Minibinder variants against a DinB-like domain protein from Candidatus Rokubacteria

The target is a DinB-like domain-containing protein from a Candidatus Rokubacteria bacterium; proteins of this family are typically compact bundles of helices. The sequence may be one domain of it.

Target sequence: MDAAQFFMLRYEPLHATMTDRLVGDLSDAQLRARPHGQNSIAWLLWHVARAEDIGINRFAMDGREVFDEGGWATRLVTGRREVGTAMTSDEVSDLTTRVSLPALRAYWGAVGQRTVDIIRAYDATEWDKVVDPGRIHRVVRDEGGFGPHVNTQGVESYYAGMTRGWAFAQLALTHTWGHFFEGNVVRSLLGCP

The site is mostly helical and rich in aromatic and greasy side chains. F181, W177, V185 and L189 form one stretch, F6 and W166 another, and Y158 sits near the loop residues V150 and N151. Charge is sparser: R10 is the main positive group and E182 a negative one close to F181.

The binder is a 63-residue minibinder with two helices and a loop tail. In the starting design, helix 1 lays V6, V9 and V13 along the target's V185 and L189, helix 2 places L38, Y42, F46, M50 and I53 over its aromatic residues, and the tail reaches Y158.

Starting design: MTEEEVMKVKERVVKEGRKFFKPDNKEFKKENKDDPDLVKMYKDGFESSMDYILHGKNYKDIH

The predicted pose of the binder on its target:
Amino acid sequence: MDAAQFFMLRYEPLHATMTDRLVGDLSDAQLRARPHGQNSIAWLLWHVARAEDIGINRFAMDGREVFDEGGWATRLVTGRREVGTAMTSDEVSDLTTRVSLPALRAYWGAVGQRTVDIIRAYDATEWDKVVDPGRIHRVVRDEGGFGPHVNTQGVESYYAGMTRGWAFAQLALTHTWGHFFEGNVVRSLLGCP
Amino acid sequence: MTEEEVMKVKERVVKEGRKFFKPDNKEFKKENKDDPDLVKMYKDGFESSMDYILHGKNYKDIH
């Protein structure tokens, strides 16, 4: 099984798990809560959606982000675009307070649909190509896409030499799993089932 | 809630996460058998995420 088939079989269940088991039927107050200074579930959803959008659309595809094509900067109302790696606690709280929760759910769905469409149409031989270092440099350093506090050299070094499939898998599968379980810590601290 | 109680919650979530996470699928047909290297990568990435939950930011995984 090639890398594209491997990730496609695992992606849709994970996207659904984020929607149904992390976000679920939580109230707006529960989605914005920060028990013991943890990241809010709203912030976690922003964070994974932004990381996936970059991973598939900028690193794997060298195309436009869903964020830009759909005018999501205006619709999400955060005044931000960064993935949010290394955000301060105050920045996490600011994003959590500002974000439109209906728009955030819609953005997550739009990112999910784009990812599925790209995975189903993606040429298997393209998945094995190394991500062009210029894409990584442009997003991470020139555009500050991960945020102002991230170790940009470290992030560039981490993705250097990765194939498109591996960079996507990191940003859309393993990263998302990690934050799904981080969100389960938050749910448990809130007393949610 | 104390920091110790928060850590116990994190440990419980990680333990349940390991039970929930299915890195391979034994029901795959022979012609669709997972590549062992991809399964290993996926499993290693999952474990790195669990380490992040327990011990804070892991630069390698850019959390």
């Amino acid at each position: 099984m090639d890398a594209a088939q491997f990730f496609m079989l695992r992606y849709e269940p994970l996207h659904a798990t984020m929607t149904d088991r992390l976000v679920g039927d939580l109230s707006d107050a529960q989605l914005r809560a920060r028990p013991h200074g943890q990241n809010s579930i709203a912030w976690l959803l922003w964070h994974v959606a932004r990381a996936e959008d970059i991973g598939i659309n900028r690193f794997a595809m060298d195309g436009r982000e869903v964020f830009d094509e759909g005018g999501w900067a205006t619709r999400l109302v955060t005044g931000r675009r960064e993935v949010g790696t290394a955000m301060t606690s105050d920045e996490v709280s600011d994003l959590t307070t500002r974000v439109s929760l209906p728009a955030l759910r819609a953005y997550w769905g739009a990112v999910g649909q784009r990812t599925v469409d790209i995975i189903r149409a993606y040429d298997a031989t393209e998945w094995d190509k190394v991500v062009d270092p210029g894409r990584i440099h442009r997003v991470v350093r020139d555009e500050g896409g991960f945020g102002p506090h991230v170790n940009t050299q470290g992030v560039e070094s981490y993705y250097a030499g990765m194939t498109r499939g591996w960079a996507f898998a990191q940003l859309a599968l393993t990263h998302t799993w990690g934050h799904f379980f981080e969100g389960n810590v938050v749910r448990s601290l809130l007393g949610c089932p | 809630m104390t920091e110790e109680e928060v850590m116990k919650v994190k440990e419980r979530v990680v333990k349940e996460g390991r039970k929930f996470f299915k890195p391979d699928n034994k029901e795959f047909k022979k012609e669709n058998k997972d590549d062992p290297d991809l399964v290993k990568m996926y499993k290693d990435g999952f474990e790195s995420s669990m380490d992040y939950i327990l011990h804070g930011k892991n630069y390698k995984d850019i959390h």

Every structure here is computed, and so is every effect on binding, which is a call based on how a structure prediction model scores the interface; nothing is measured. "The baseline" is the best design so far, and each variant is compared with it.

1. Variant F20E/I53S carries two mutations, and the binder is now predicted to bind the target much less readily. In the baseline, F20 on helix 1 packs against the target's R21, W177 and F181, while I53 on helix 2 packs against F181 and E182. E20 makes a salt bridge with R21 but gives up the aromatic contacts, and S53 only grazes G178 and E182. L38 also loses W166. A likely reason is that polar side chains replace greasy ones on an aromatic surface, though the pair cannot show which mutation matters more. The baseline stays.

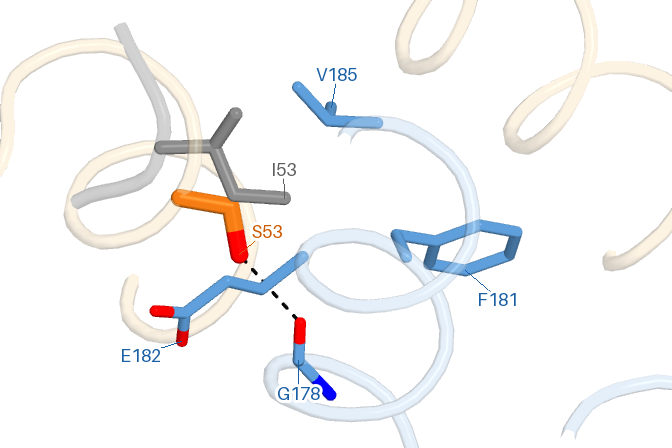
Close-up of I53S, with the old side chain in gray, the new one in orange and the target's G178, F181, E182 and V185 in blue. In every panel, a dashed line is a polar contact in that particular model; only those that persist from model to model count as bonds in the text.

2. After I53E, the binder is predicted to hold on to the target far more loosely than the baseline does. This is a single mutation, so the effect belongs to position 53. Isoleucine's packing against F181 and E182 is replaced by an acid, and the model no longer settles on a placement it trusts, so there are no new contacts to read. The probable problem is a negative charge put where a greasy side chain sat, beside the target's own acid, E182. The baseline stays.

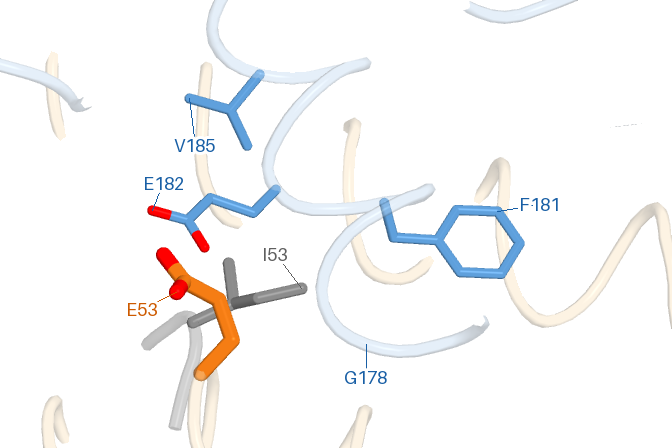
Close-up of I53E, laid onto the earlier design's pose, with the target's G178, F181, E182 and V185.

3. Incorporating P23K is predicted to boost affinity by a large margin. P23 lies in helix 1, where its backbone hydrogen-bonds to the target's R10. K23 has no steady contact of its own, but the whole pose shifts: D24 and E27 now form salt bridges with R10, and F28 packs on F6. In exchange, M1 loses H36, F21 loses W177 and D34 loses F6. Proline fits poorly inside a helix, so its removal may let the binder settle differently, with acids facing a basic residue. P23K is carried forward as the new baseline.

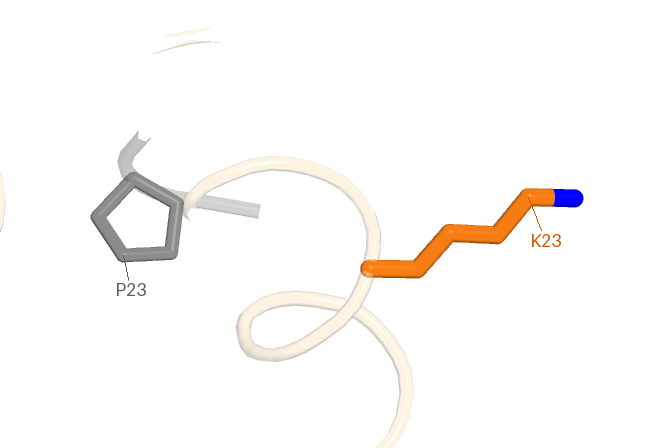
Close-up of P23K, with the old binder laid onto the new pose; no target residue is close enough to be drawn.

4. Variant N58K changes a residue in the loop tail, and the binder is predicted to bind the target about as before. Neither N58 nor K58 has a steady contact with the target. The differences appear at Y52, which loses its hydrogen bond to the target's N39 and its packing on E182. Since position 58 points at nothing in particular, an added positive charge there probably has little to act on. The baseline stays.

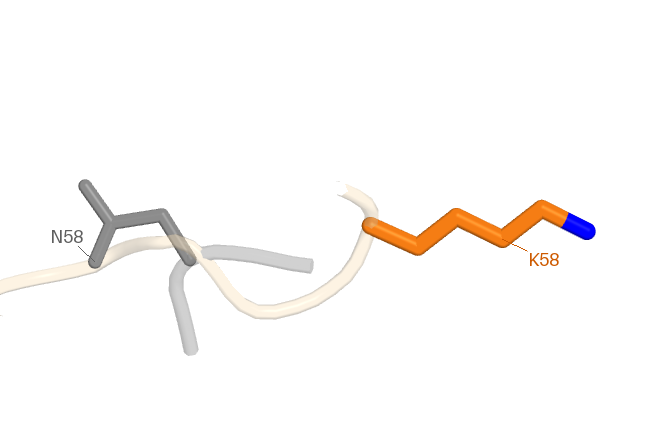
Close-up of N58K, with the old binder laid onto the new pose; no target residue is close enough to be drawn.

5. After R12H, the binder is predicted to hold on to the target about as tightly as the baseline does. R12, on helix 1, hydrogen-bonds to the target's S188, and the shorter H12 makes no steady contact. Losing that bond carries no visible cost, which suggests that a lone polar contact here adds little beside the greasy packing around it. The baseline stays.

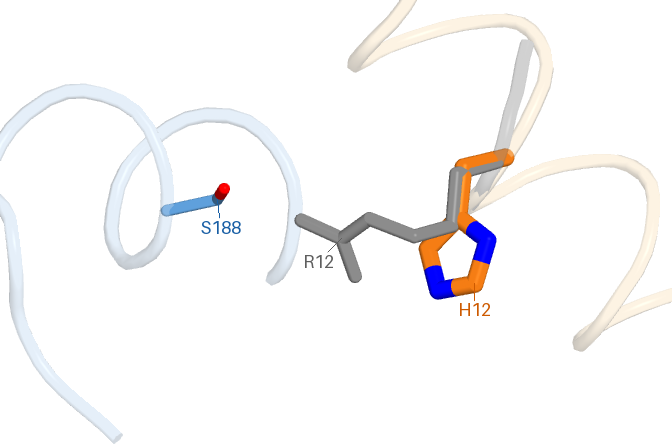
Close-up of R12H beside the target's S188.

6. Incorporating Y52F is predicted not to alter affinity noticeably. Y52 sits on helix 2, hydrogen-bonding to the target's N39 and packing on E182. Phenylalanine lacks the hydroxyl, so the bond to N39 goes, while the ring still packs on E182. The aromatic ring seems to be enough here, and N58K also lost the N39 bond without a predicted penalty. The baseline stays.

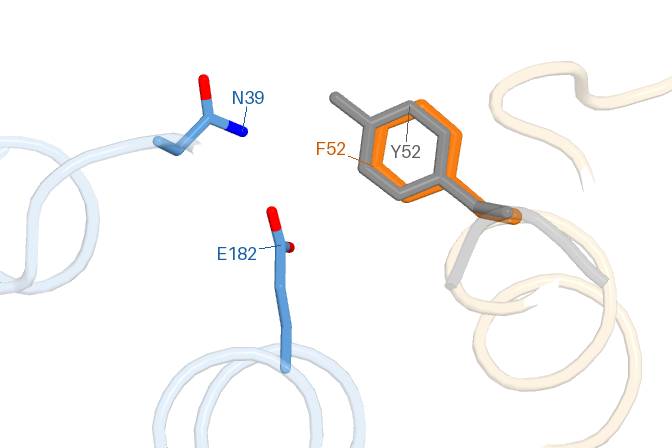
Close-up of Y52F with the target's N39 and E182.

7. Variant E16D shortens an acid on helix 1, and the binder is predicted to bind the target as readily as before. Neither E16 nor D16 makes a steady contact with the target. The charge is the same and only the length differs, so a flat result is what the chemistry suggests. The baseline stays.

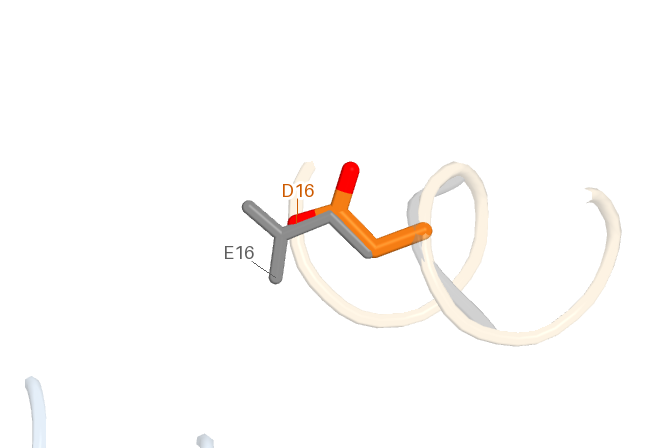
Close-up of E16D; no target residue is close enough to be drawn.

8. After K10L, the binder is predicted to hold on to the target far more loosely than the baseline does. K10 is on helix 1 and packs on the target's V185, and L10 packs there too. The one listed loss is elsewhere, where E27 gives up its salt bridge with R10. Leucine should suit a valine neighbor, so the contacts do not properly explain a drop this large; lysine's charge may matter in some way they do not show. The baseline stays.

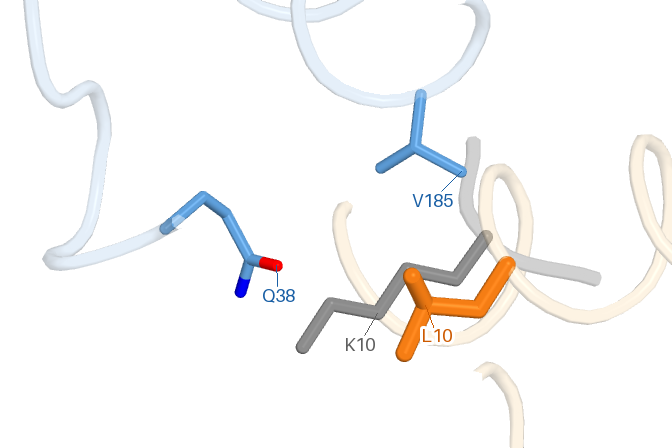
Close-up of K10L with the target's Q38 and V185.

9. Incorporating G17E/N58Y is predicted to reduce affinity sharply. G17 on helix 1 barely reaches the target's F181, whereas E17 packs on it. In the tail, neither N58 nor Y58 has a steady contact. Y52 and H63 gain packing on H179, H63 also hydrogen-bonds to it, and R12 loses S188. A charged side chain against greasy F181 is a plausible burden, but the two mutations came together and neither can be blamed alone. The added contacts do not rescue the design. The baseline stays.

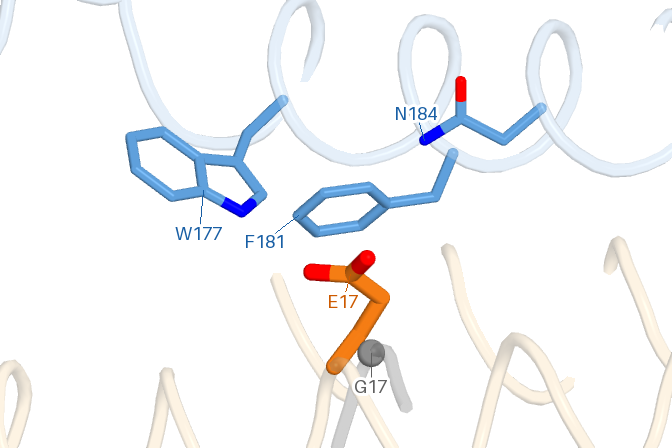
Close-up of G17E with the target's W177, F181 and N184.

10. Variant N25F/E47N changes one residue on each helix, and the binder is now predicted to bind the target more readily. None of the four side chains involved, old or new, has a steady contact with the target. The changes lie elsewhere: Y59 now packs on Y158, and K60 packs on G154 and pairs backbone to backbone with V155. S49 loses G178, and Y52 loses N39 and E182. A better-seated tail may account for the gain, but how these mutations would cause it is unclear, as is each one's share. Both are carried forward, so the baseline is now P23K/N25F/E47N.

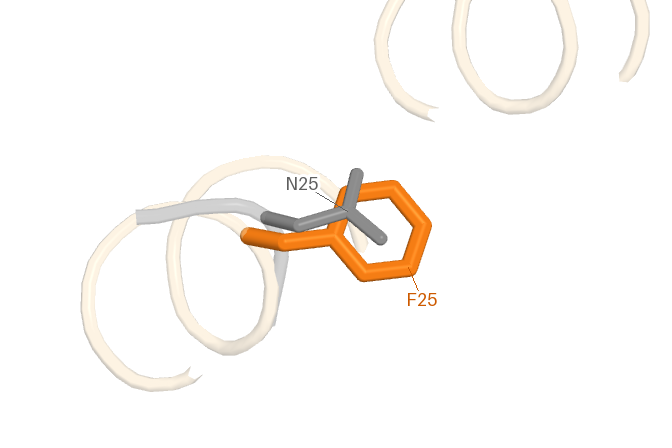
Close-up of N25F; no target residue is close enough to be drawn.

11. After D37E/M41R, the binder is predicted to hold on to the target about as tightly as the baseline does. Both residues are on helix 2, near the target's W166. D37 only brushes it, and E37 has no steady contact; M41 packs on it, and so does R41. In the tail, D61 loses V150. Arginine's long side chain can still lie against an aromatic ring, which may be why the swap is tolerated. The baseline stays.

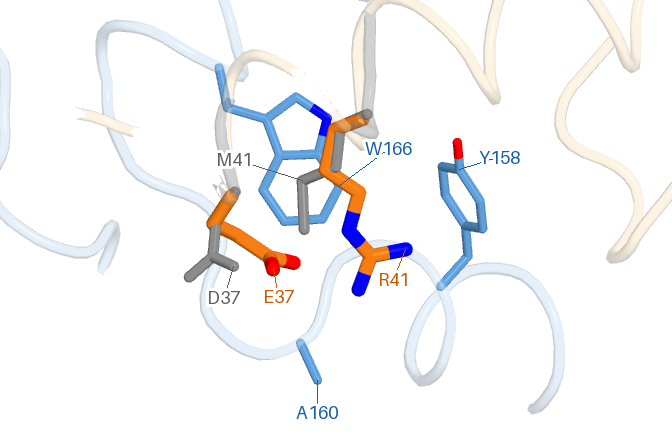
Close-up of M41R and D37E with the target's Y158, A160 and W166.

12. Incorporating I53V is predicted not to alter affinity noticeably. This returns to the helix 2 position near F181 and E182. V53 keeps its packing on E182 but loses F181, while nearby Y52 gains packing on H179. Valine is smaller than isoleucine but just as greasy, and that shared character probably keeps the site content where serine (in a pair) and glutamate did not. The baseline stays.

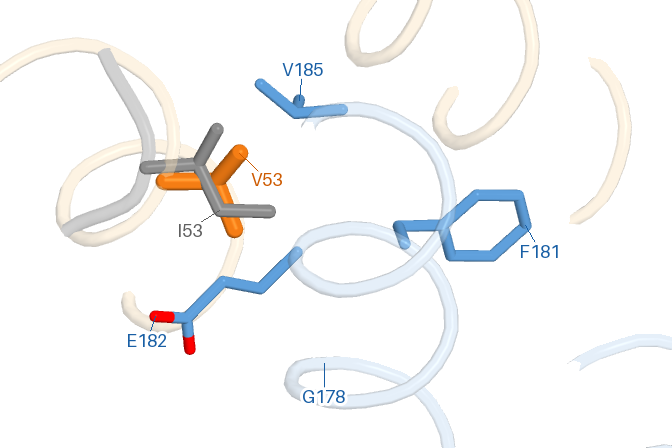
Close-up of I53V with the target's G178, F181, E182 and V185.

13. Variant E31R reverses a charge near the end of helix 1, and the binder is predicted to bind the target as before. E31 packs on the target's F6. R31 does the same, and its side chain adds a hydrogen bond to the backbone of the target's M1. The packing on F6 survives the swap, so the sign of the charge appears to matter little here. The baseline stays.

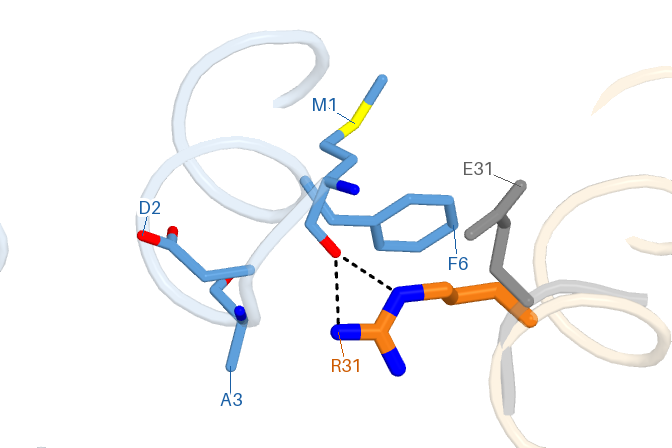
Close-up of E31R with the target's M1, D2, A3 and F6.

14. After K10Y/E27A, the binder is predicted to hold on to the target far more loosely than the baseline does. Both positions are on helix 1. K10 packs on V185; Y10 keeps that and adds packing and a hydrogen bond to Q38. E27 and A27 alike merely skim F6 and R10. In the tail, however, Y59 loses Y158, and K60 loses G154 and its backbone pairing with V155. The loosened tail fits the drop, though the contacts do not show why it loosens. As with K10L, the lysine is gone, but here E27A could share the blame. The baseline stays.

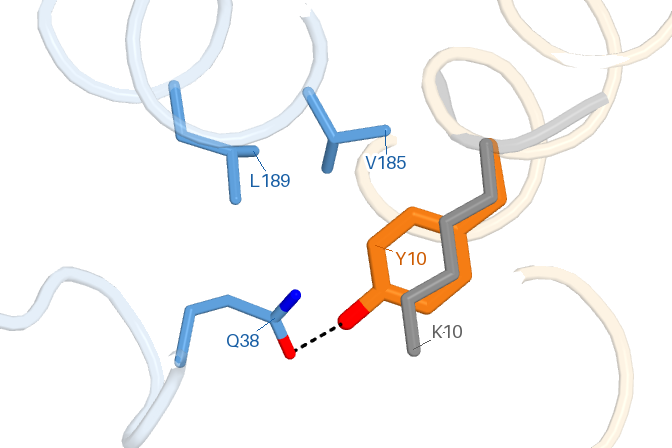
Close-up of K10Y with the target's Q38, V185 and L189.

15. Incorporating E16W/D24H is predicted not to alter affinity noticeably. On helix 1, E16 just touches F181, while W16 packs on F180, F181 and N184. Further along, D24 has a salt bridge and a backbone hydrogen bond to R10, and H24 only packs on it. New aromatic contact may be offsetting a lost charge pair, but the combined variant cannot confirm that. The baseline stays.

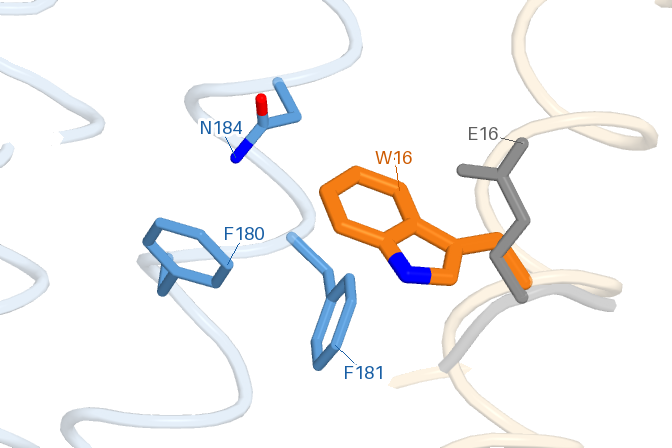
Close-up of E16W with the target's F180, F181 and N184.

16. Variant E16A trims the same helix 1 position to a methyl group, and the binder is predicted to bind the target as readily as before. A16 touches F181 as lightly as E16 does, and the backbone of H63 picks up a hydrogen bond to H47. With so little contact at stake, the acid is probably dispensable. The baseline stays.

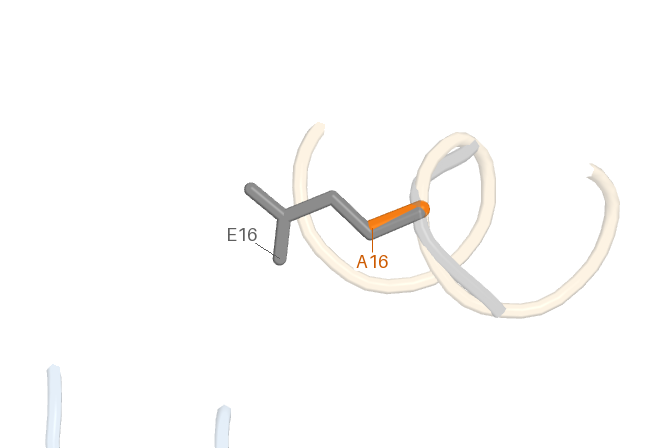
Close-up of E16A; no target residue is close enough to be drawn.

17. After D37L, the binder is predicted to hold on to the target about as tightly as the baseline does. D37 starts helix 2 and only skims W166, and L37 does no more. M41 gains packing on Y158, while D61 loses V150. A greasy side chain probably helps only if it meets the surface firmly, and this one does not. The baseline stays.

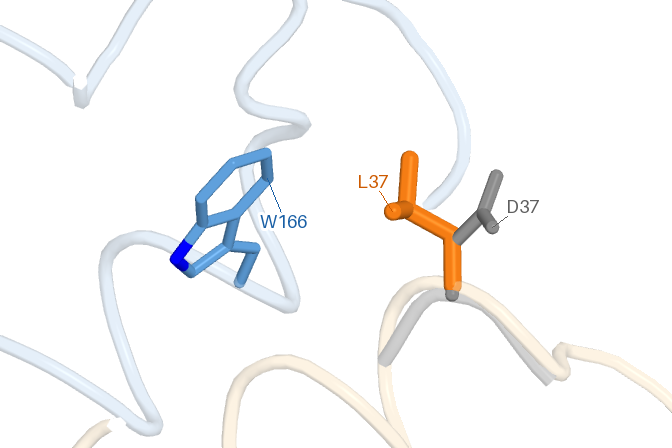
Close-up of D37L with the target's W166.

The overall best is therefore P23K/N25F/E47N, which is predicted to bind far better than the starting design.

Final design: MTEEEVMKVKERVVKEGRKFFKKDFKEFKKENKDDPDLVKMYKDGFNSSMDYILHGKNYKDIH

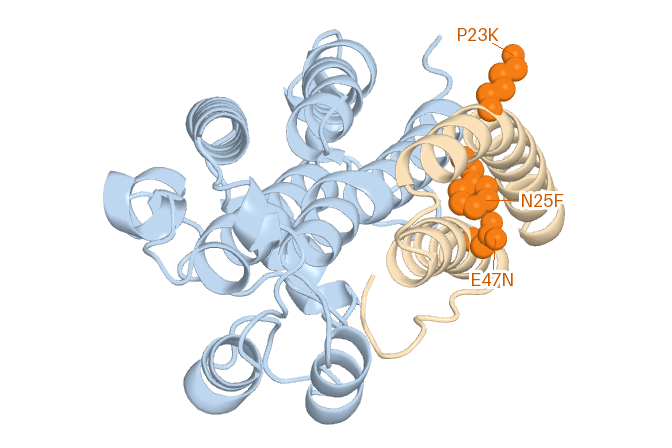
The whole final complex, with the target in pale blue, the binder in pale orange and the side chains that differ from the start as orange spheres.

What this target wants from a binder

The predictions favor a greasy face laid over the target's aromatic patch. In the final model, V6, V9 and V13 cover V185, L189 and F181, while F20, F46, M50 and I53 gather around F181 and W177. Position 53 is the best tested of these: valine serves as well as isoleucine, while glutamate is heavily penalized. Serine there, and glutamate at position 20, look poor too, but they were tried only together.

Position 10 favors lysine. Leucine alone costs a great deal, and tyrosine fails alongside E27A, even though both still pack on V185. The reason remains open.

Near R10, acids are a sensible match, yet D24 may be replaceable, since D24H costs nothing when paired with E16W. Position 23 favors lysine over proline. The tail seems worth keeping seated, with Y59 and I62 on Y158 and K60 along G154 and V155.

Positions 12, 16, 31, 37 and 52 tolerate the changes tried, so they offer room for other needs. Position 41 accepts arginine, at least together with D37E.

Things to avoid are charge or small polar groups at position 53, loss of K10, and the G17E/N58Y pair. D35 also sits near the target's D128, a like-charge pairing that no variant tests. Finally, extra contacts are not proof of a better design: several variants gain them and are still predicted to bind no better, or much worse.